Client: A tryptophan near the end of the target chain stands out in this site. The target is a helix-turn-helix transcriptional regulator from Bifidobacterium, and the binder is an antibody Fv.

Target sequence: MTAATTGATTTQEWYSRAEAENYLRLKRGALGQMAYQHKGPKFKKVSYRHVLYRRADLDAWIEEQDTQWQR

Starting binder: VH: EVQLVESGGGLVKPGGSLRLSCAASGFTFLRLSMHWVRQTPEKRLEWVATISPMGKRTYFPDSVKGRFTISRDNAKNSLYLQMNSLRAEDTAVYYCARMGYVDSSGKARVMDVWGQGTTVTVSS VL: DIVMTQTPLSLSVTPGQPASISCKSSQRLLDSDGNDLLNWYLQKPGQSPQLLIYYASNRFSGVPDRFSGSGSGTDFTLKISRVEAEDVGVYYCMQDLEFPYTFGGGTKVEIK

Folding the sequences together gives this model.
């Protein structure tokens, strides 16, 4: 079994909201809007109105959109 | 305009290796599963590999499992197929294809855009 | 593996006349939402395959309405109500319900 790796580097584990939006190629504000709607990737609240995203959770969220891998 | 362009095909001897590339443009590449499908000289279509959007899952038919590896570089919008231990029956035109959203429902995922293909000939 | 059987192998059609292509799968193609995961592709001479129909009966964007898909379960049909010169090529059905994804053997449509 060969494992495939994304083109993303493995150097960054935690992402600010803006960094996560850039990583996922989303428009500015998209993750905040999703969080308000109780949607989108998991995040950790660090302080009032300040959140971080783990890269694994960003990747998992994208992978969850692709139901073909679960068939 | 959505576009997929394959490259890297050529003539190779049995037992050899070859790496195919697929350059994607015109869509958000990292959101979509990607596939390789080959067409034999007899014009049969055969699926040969799938990779999930972030590369966490890969799938292969038994005919190529253990010999072929699929990978992607989302920063470069590029898809790759590493083919090892090539056999005459691997001779085909190799297409990359995306698993696109084909309607507004957000549920219909289909190989909607294919590249033009790159030819691999495995012959002594 | 799900075997996809297409008939006929080839079809010669007078322009303006209808054409019908059958695809039978060895297993039902229904997903958990009740959709038949059967797609139709056309490969015109010298081109890569292009999507015509998904979910057995839904036309892909830009596909003329003379193309229609029908059927469910294991028996599927692609119909062309009036064949035109641009419809020449090889038609393939395909299931993407489960790996390995499989294609029918193709039906060559030509104008006589």
């Amino acid at each position: 079994m060969t494992a495939a790796t994304t083109g993303a580097t493995t150097t960054q584990e935690w992402y600010s909201r803006a960094e996560a939006e850039n990583y996922l190629r989303l428009k500015r504000g998209a993750l905040g809007q999703m969080a308000y709607q109780h949607k989108g990737p998991k995040f950790k609240k660090v302080s009032y109105r300040h959140v971080l995203y783990r890269r694994a959770d960003l990747d998992a969220w994208i992978e969850e959109q692709d139901t073909q891998w679960q068939r | 305009e959505v576009q997929l362009v394959e490259s890297g095909g050529g003539l190779v001897k049995p037992g050899g290796s070859l790496r195919l590339s697929c350059a994607a443009s015109g869509f958000t590449f990292l959101r979509l599963s990607m596939h390789w499908v080959r067409q034999t000289p007899e014009k049969r279509l055969e699926w040969v590999a799938t990779i999930s959007p972030m590369g966490k899952r890969t799938y292969f038919p038994d005919s190529v499992k253990g010999r072929f590896t699929i990978s992607r570089d989302n920063a470069k919008n590029s898809l790759y197929l590493q083919m090892n231990s090539l056999r005459a029956e691997d001779t085909a035109v190799y297409y990359c294809a995306r698993m696109g959203y084909v309607d507004s429902s957000g549920k219909a995922r289909v190989m909607d855009v294919w590249g033009q293909g790159t030819t691999v000939t495995v012959s002594s | 593996d799900i075997v996809m059987t297409q008939t006929p192998l080839s079809l010669s059609v007078t322009p303006g006349q209808p054409a019908s292509i059958s695809c039978k799968s060895s297993q039902r193609l229904l997903d958990s939402d009740g959709n038949d995961l059967l797609n139709w592709y056309l490969q015109k001479p010298g081109q890569s395959p292009q999507l015509l129909i998904y979910y057995a009966s839904n036309r892909f964007s830009g596909v003329p309405d003379r193309f229609s898909g029908s059927g469910s379960g294991t028996d599927f049909t692609l119909k062309i109500s009036r064949v035109e010169a641009e419809d020449v090529g090889v038609y393939y059905c395909m299931q993407d319900l489960e790996f390995p994804y499989t294609f029918g053997g193709g039906t060559k449509v030509e104008i006589k």

How do they meet?

Consultant: That tryptophan is target Trp69, and heavy Arg57 and Tyr59 lie against it. Heavy CDR2 also covers target Asp59, Ile62, Glu63 and Asp66, heavy CDR1 reaches target Leu24 and Arg25, and light CDR3 meets target Gln68 and Arg71. Numbering runs sequentially along each chain, not by an antibody scheme. All structures and outcomes here are computed predictions, untested by experiment.

Client: What happens with tyrosine in place of light Leu37 and arginine in place of light Tyr101?

Consultant: The modelled interface improves, and this candidate becomes the incumbent. Light Tyr37 rests against target Arg71, which the leucine only grazes. Light Arg101 keeps the hydrogen bond to target Gln68, although it brings a like charge near Arg71. Heavy Thr50 and light Phe99 also gain contact with target Trp69. Neither substitution can take the credit alone.

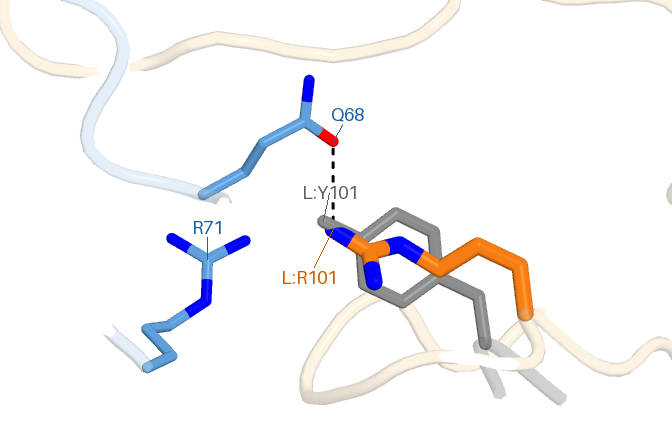
Arginine in place of light Tyr101, with the old side chain gray, the new one orange, and target Gln68 and Arg71 blue. Here and below, any dashes link polar atoms that lie close in one sampled model; the text counts only contacts that most of the models share.

Client: And lysine in place of heavy Arg57, with leucine in place of heavy Tyr59?

Consultant: Predicted binding is stronger, so both are carried forward. Both positions still touch target Trp69, though light Phe99 loses it, and the lysine adds a salt bridge to target Glu63. That charge pair is a plausible contributor, but the leucine may matter too.

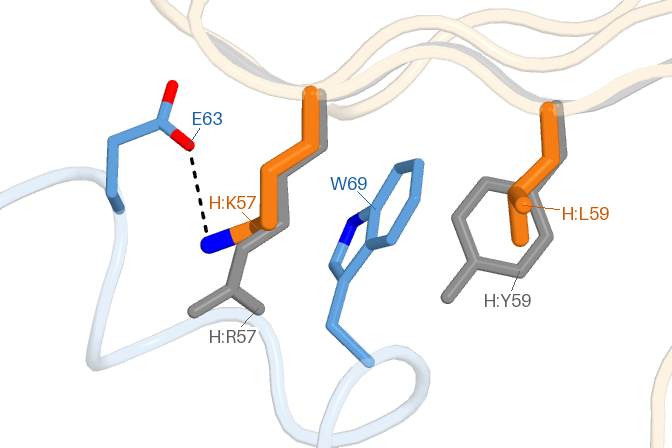
Lysine in place of heavy Arg57 and leucine in place of heavy Tyr59, with target Glu63 and Trp69.

Client: What about leucine in place of heavy Arg31?

Consultant: It is predicted to impair binding. The arginine hydrogen-bonds to the backbone of target Leu24 and Arg25, which a leucine side chain cannot do. Leucine meets target Ile62 instead, while heavy Leu30 loses Leu24 and Arg25. The polar bonds probably hold this loop in position.

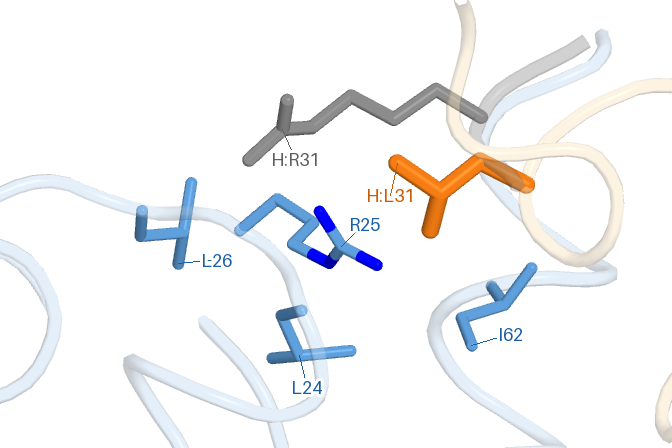
Leucine in place of heavy Arg31, with target Leu24, Arg25, Leu26 and Ile62.

Client: Methionine in place of heavy Pro53?

Consultant: The modelled interface deteriorates sharply. Methionine touches target Ile62 and Asp66 just as proline does, so those contacts do not explain it. Nearby, backbone hydrogen bonds to target Glu63 appear, but heavy Lys57 loses its salt bridge and heavy Ser33 its bond to target Trp69. Proline's rigid ring may set the loop's shape.

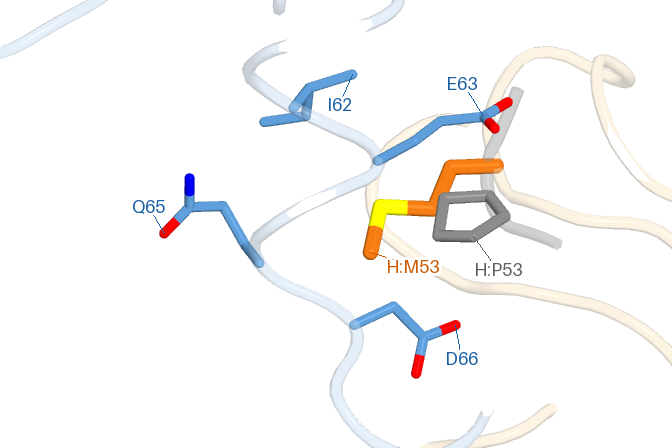
Methionine in place of heavy Pro53, with target Ile62, Glu63, Gln65 and Asp66.

Client: How does tryptophan in place of heavy Lys57 fare?

Consultant: Predicted binding is much weaker. Contact with target Trp69 survives, but a neutral ring cannot form the salt bridge to target Glu63, and heavy Lys56 loses its own to target Asp59. This suggests that charge pairing matters more here than aromatic surface.

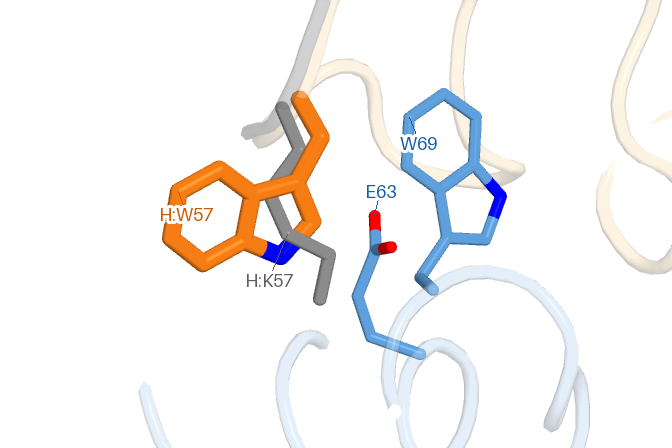
Tryptophan in place of heavy Lys57, with target Glu63 and Trp69.

Client: Serine in place of heavy Pro53, plus lysine in place of heavy Thr58?

Consultant: The pair is predicted to be damaging. Serine only skims target Ile62 and Asp66, where proline sits snugly, and position 58 goes from brushing target Trp69 to no lasting contact. The salt bridges of heavy Lys56 and Lys57 disappear, consistent with a structural role for proline.

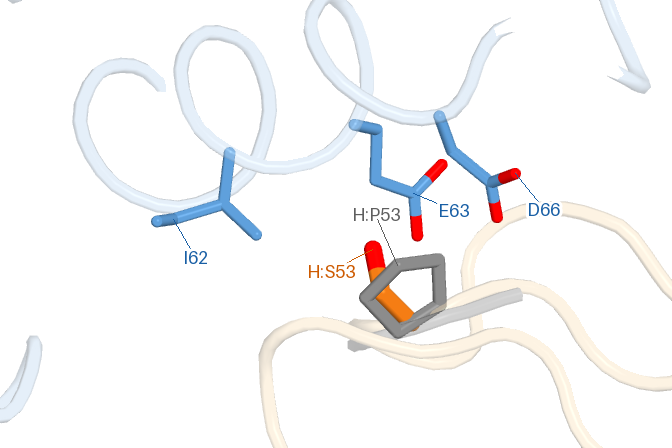
Serine in place of heavy Pro53, with target Ile62, Glu63 and Asp66.

Client: What of phenylalanine in place of heavy Leu30 and valine in place of heavy Ser33?

Consultant: This candidate is predicted to impair binding severely. Phenylalanine keeps the leucine's partners and adds target Ile62, but the binder shifts and heavy Pro53 loses its contacts. Valine touches target Trp69 yet lacks the hydroxyl of serine, which hydrogen-bonds to target Asp66, Gln68 and Trp69. Either substitution could be responsible.

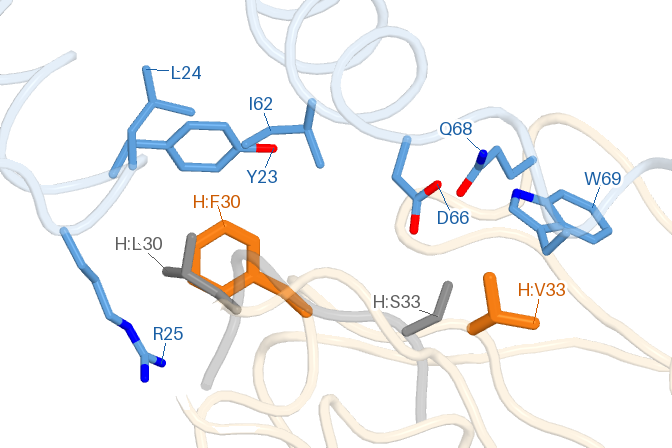
Phenylalanine in place of heavy Leu30 and valine in place of heavy Ser33, with target Tyr23, Leu24, Arg25, Ile62, Asp66, Gln68 and Trp69.

Client: Tyrosine in place of heavy Leu30, with threonine in place of heavy Lys57?

Consultant: Predicted binding is far weaker. Tyrosine trades target Leu24 and Arg25 for Tyr23 and Ile62, bonding to the Tyr23 backbone. Threonine stays against target Trp69 but, being uncharged, gives up the salt bridge to target Glu63. Both loops are altered, so the blame cannot be divided.

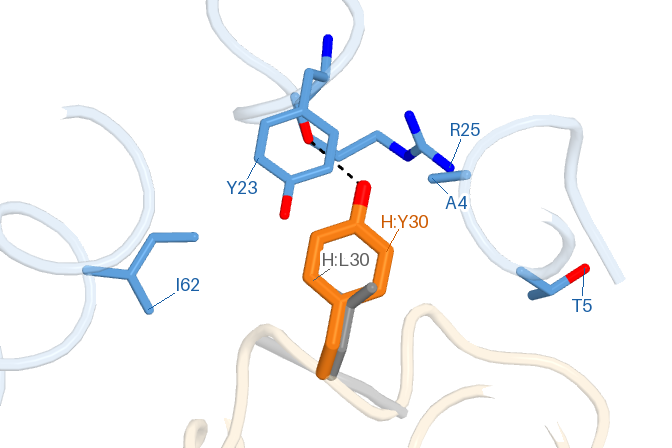
Tyrosine in place of heavy Leu30, the old binder laid onto the new pose, with target Ala4, Thr5, Tyr23, Arg25 and Ile62.

Client: And tryptophan in place of light Arg101?

Consultant: The modelled interface deteriorates. Tryptophan removes the like charge beside target Arg71 but hardly reaches target Gln68, the arginine's hydrogen-bond partner. Heavy Ser33 also loses Gln68, and heavy Lys57 its salt bridge. Those bonds apparently outweigh any relief from repulsion.

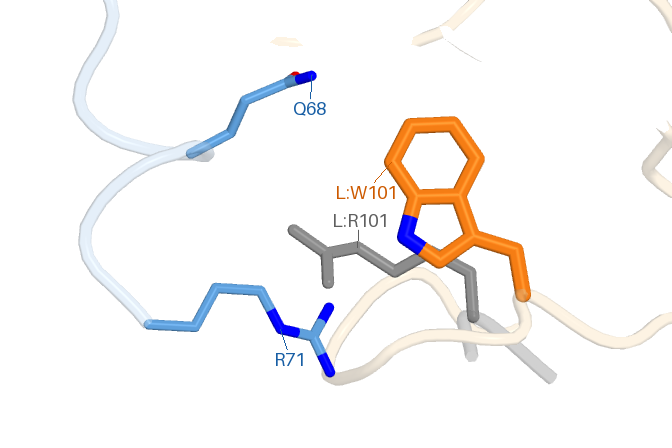
Tryptophan in place of light Arg101, with target Gln68 and Arg71.

Client: Leucine in place of heavy Pro53 and phenylalanine in place of heavy Lys57?

Consultant: Together they are predicted to be highly damaging. No reliable bound arrangement emerges, so new contacts cannot be described. The candidate removes the proline lying on target Ile62 and Asp66 and the charge that pairs with target Glu63.

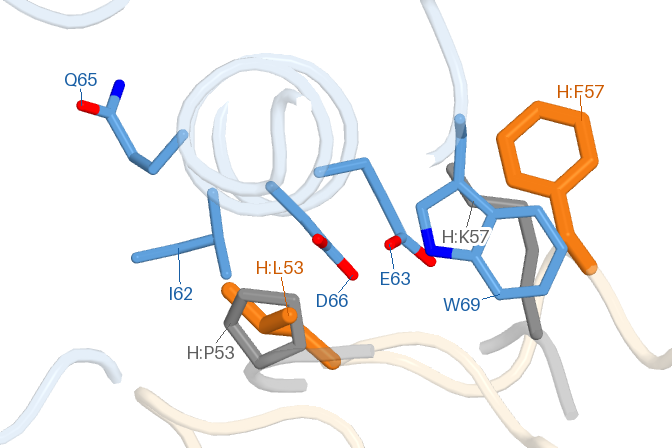
Leucine in place of heavy Pro53 and phenylalanine in place of heavy Lys57, with target Ile62, Glu63, Gln65, Asp66 and Trp69.

Client: What about glutamate in place of heavy Leu59?

Consultant: It is predicted to improve binding and joins the incumbent. Like leucine, glutamate lies against target Trp69, presumably through its methylene groups, and light Phe99 regains contact with that ring. The restored contact may help, but no new salt bridge appears, and the contacts explain the gain only partly.

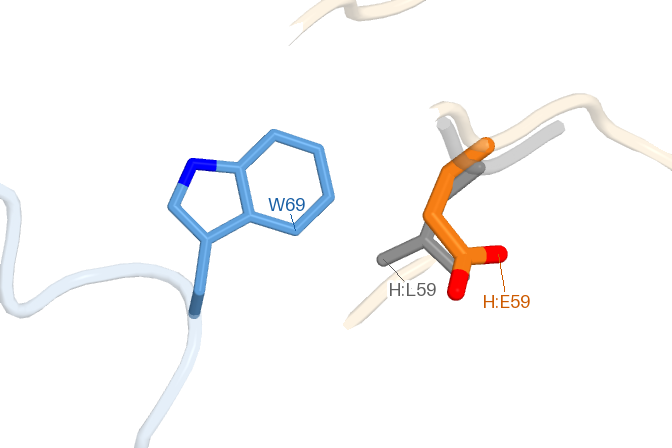
Glutamate in place of heavy Leu59, with target Trp69.

Client: Leucine in place of heavy Ser52, with glutamine in place of light Phe99?

Consultant: Predicted binding becomes much weaker, and the binder cannot be placed with confidence. In the incumbent, both residues touch target Trp69, and the serine hydrogen-bonds to target Glu63. Leucine has no hydroxyl and may crowd the site, while glutamine removes an aromatic partner.

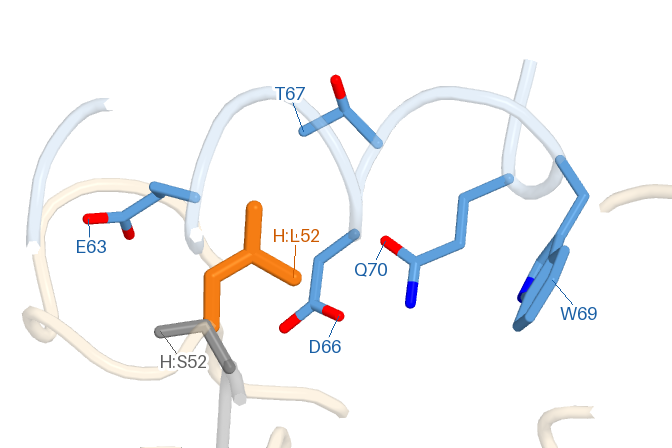
Leucine in place of heavy Ser52, with target Glu63, Asp66, Thr67, Trp69 and Gln70.

Client: How about tyrosine in place of both heavy Ser52 and heavy Glu59?

Consultant: The modelled interface deteriorates greatly, leaving no trustworthy picture of the complex. Both incumbent residues border target Trp69. The starting binder accommodates tyrosine at heavy 59, so I suspect the bulk at 52, though this candidate does not isolate it.

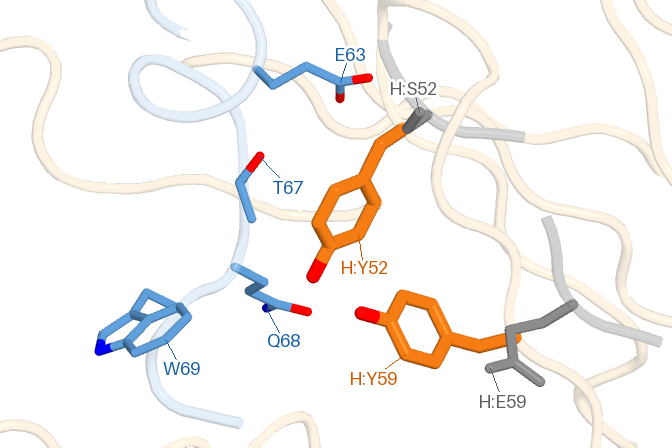
Tyrosine in place of heavy Ser52 and Glu59, with target Glu63, Thr67, Gln68 and Trp69.

Client: Aspartate in place of both heavy Thr28 and heavy Lys57?

Consultant: That is predicted to impair binding heavily. Heavy Asp28 keeps little of the threonine's contact with target Arg25, despite their opposite charges. Heavy Asp57 still touches target Trp69 but sets a negative charge beside target Glu63, probably turning attraction into repulsion. Heavy Lys56 also loses target Asp59.

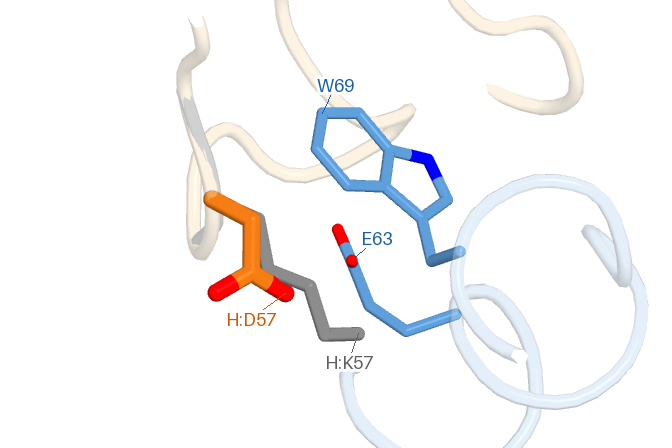
Aspartate in place of heavy Lys57, with target Glu63 and Trp69.

Client: Phenylalanine in place of heavy Thr50 and tyrosine in place of heavy Lys56?

Consultant: The combination is predicted to be very damaging. Position 50 still meets target Trp69, while tyrosine exchanges the salt bridge to target Asp59 for a hydrogen bond. Heavy Lys57 loses its bridge too, and heavy Ser33 its bonds to target Gln68 and Trp69. The rings may displace their polar neighbours.

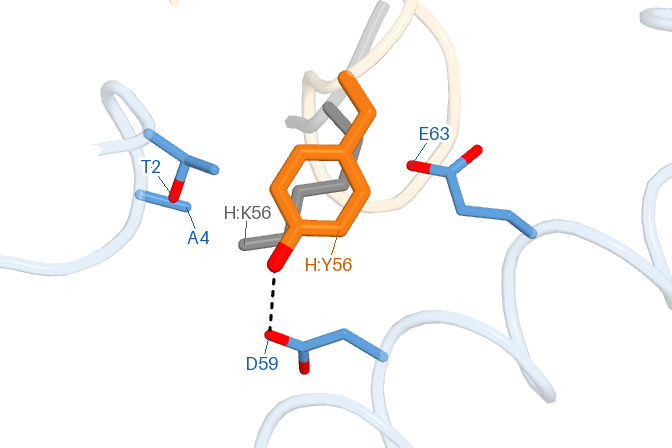
Tyrosine in place of heavy Lys56, with target Thr2, Ala4, Asp59 and Glu63.

Client: What comes of threonine in place of heavy Ser52 and histidine in place of light Tyr55?

Consultant: Far weaker predicted binding. Threonine keeps the hydrogen bond to target Glu63 but leaves target Trp69, as heavy Ser33 loses its bond to that ring and heavy Lys57 its salt bridge. Histidine forfeits only a faint touch on target Arg71. Perhaps even an extra methyl is too much at heavy 52, although the histidine may contribute.

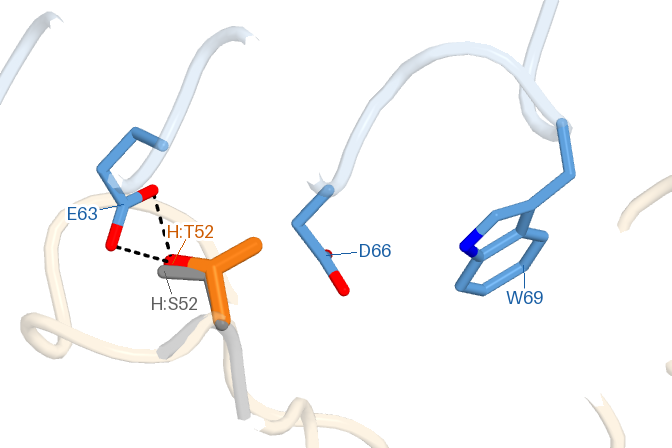
Threonine in place of heavy Ser52, with target Glu63, Asp66 and Trp69.

Client: Serine in place of both heavy Lys56 and light Tyr37?

Consultant: The modelled interface deteriorates markedly. Heavy Ser56 hydrogen-bonds to target Glu63 but abandons the salt bridge to target Asp59. Light Ser37 loses the tyrosine's hydrogen bond and close fit with target Arg71, and light Asp96 loses its backbone bond there. Serine seems too short for either role.

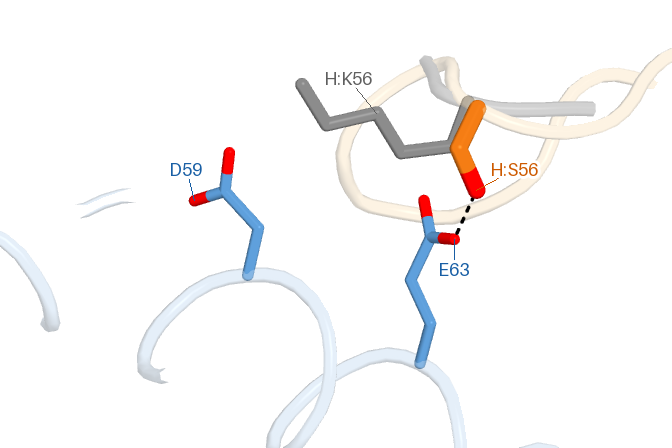
Serine in place of heavy Lys56, with target Asp59 and Glu63.

Client: Which design comes out best overall?

Consultant: The incumbent carrying light Tyr37 and Arg101 with heavy Lys57 and Glu59. Its predicted binding is much stronger than the starting binder's, and its interface is modelled with confidence.

Final binder: VH: EVQLVESGGGLVKPGGSLRLSCAASGFTFLRLSMHWVRQTPEKRLEWVATISPMGKKTEFPDSVKGRFTISRDNAKNSLYLQMNSLRAEDTAVYYCARMGYVDSSGKARVMDVWGQGTTVTVSS VL: DIVMTQTPLSLSVTPGQPASISCKSSQRLLDSDGNDYLNWYLQKPGQSPQLLIYYASNRFSGVPDRFSGSGSGTDFTLKISRVEAEDVGVYYCMQDLEFPRTFGGGTKVEIK

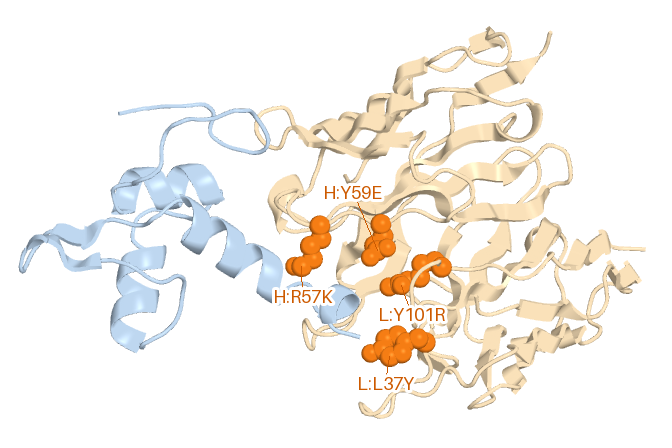
The whole final complex, target pale blue and binder pale orange, with side chains that differ from the start as orange spheres.

Client: So what does this target want from a binder?

Consultant: The predictions favor lysines at heavy 56 and 57, paired with target Asp59 and Glu63, and proline at heavy 53 against target Ile62 and Asp66. They favor small hydrogen-bonding serines at heavy 33 and 52, which surround target Trp69 together with heavy Thr50, heavy Glu59 and light Phe99. At one edge, heavy Leu30 and Arg31 offer nonpolar contact and backbone-directed hydrogen bonding around target Leu24. At the other, light Tyr37 supplies a polar ring for target Arg71, and light Arg101 a hydrogen bond for target Gln68.

They disfavor replacing the proline, enlarging those serines, putting aromatic rings at heavy 30, or removing the positive charges facing the acidic helix. Single substitutions support the preferences at heavy 31, 53, 57 and 59 and light 101; the rest are inferred from pairs. Above all, the predictions argue against trading a well-placed salt bridge or hydrogen bond for hydrophobic bulk.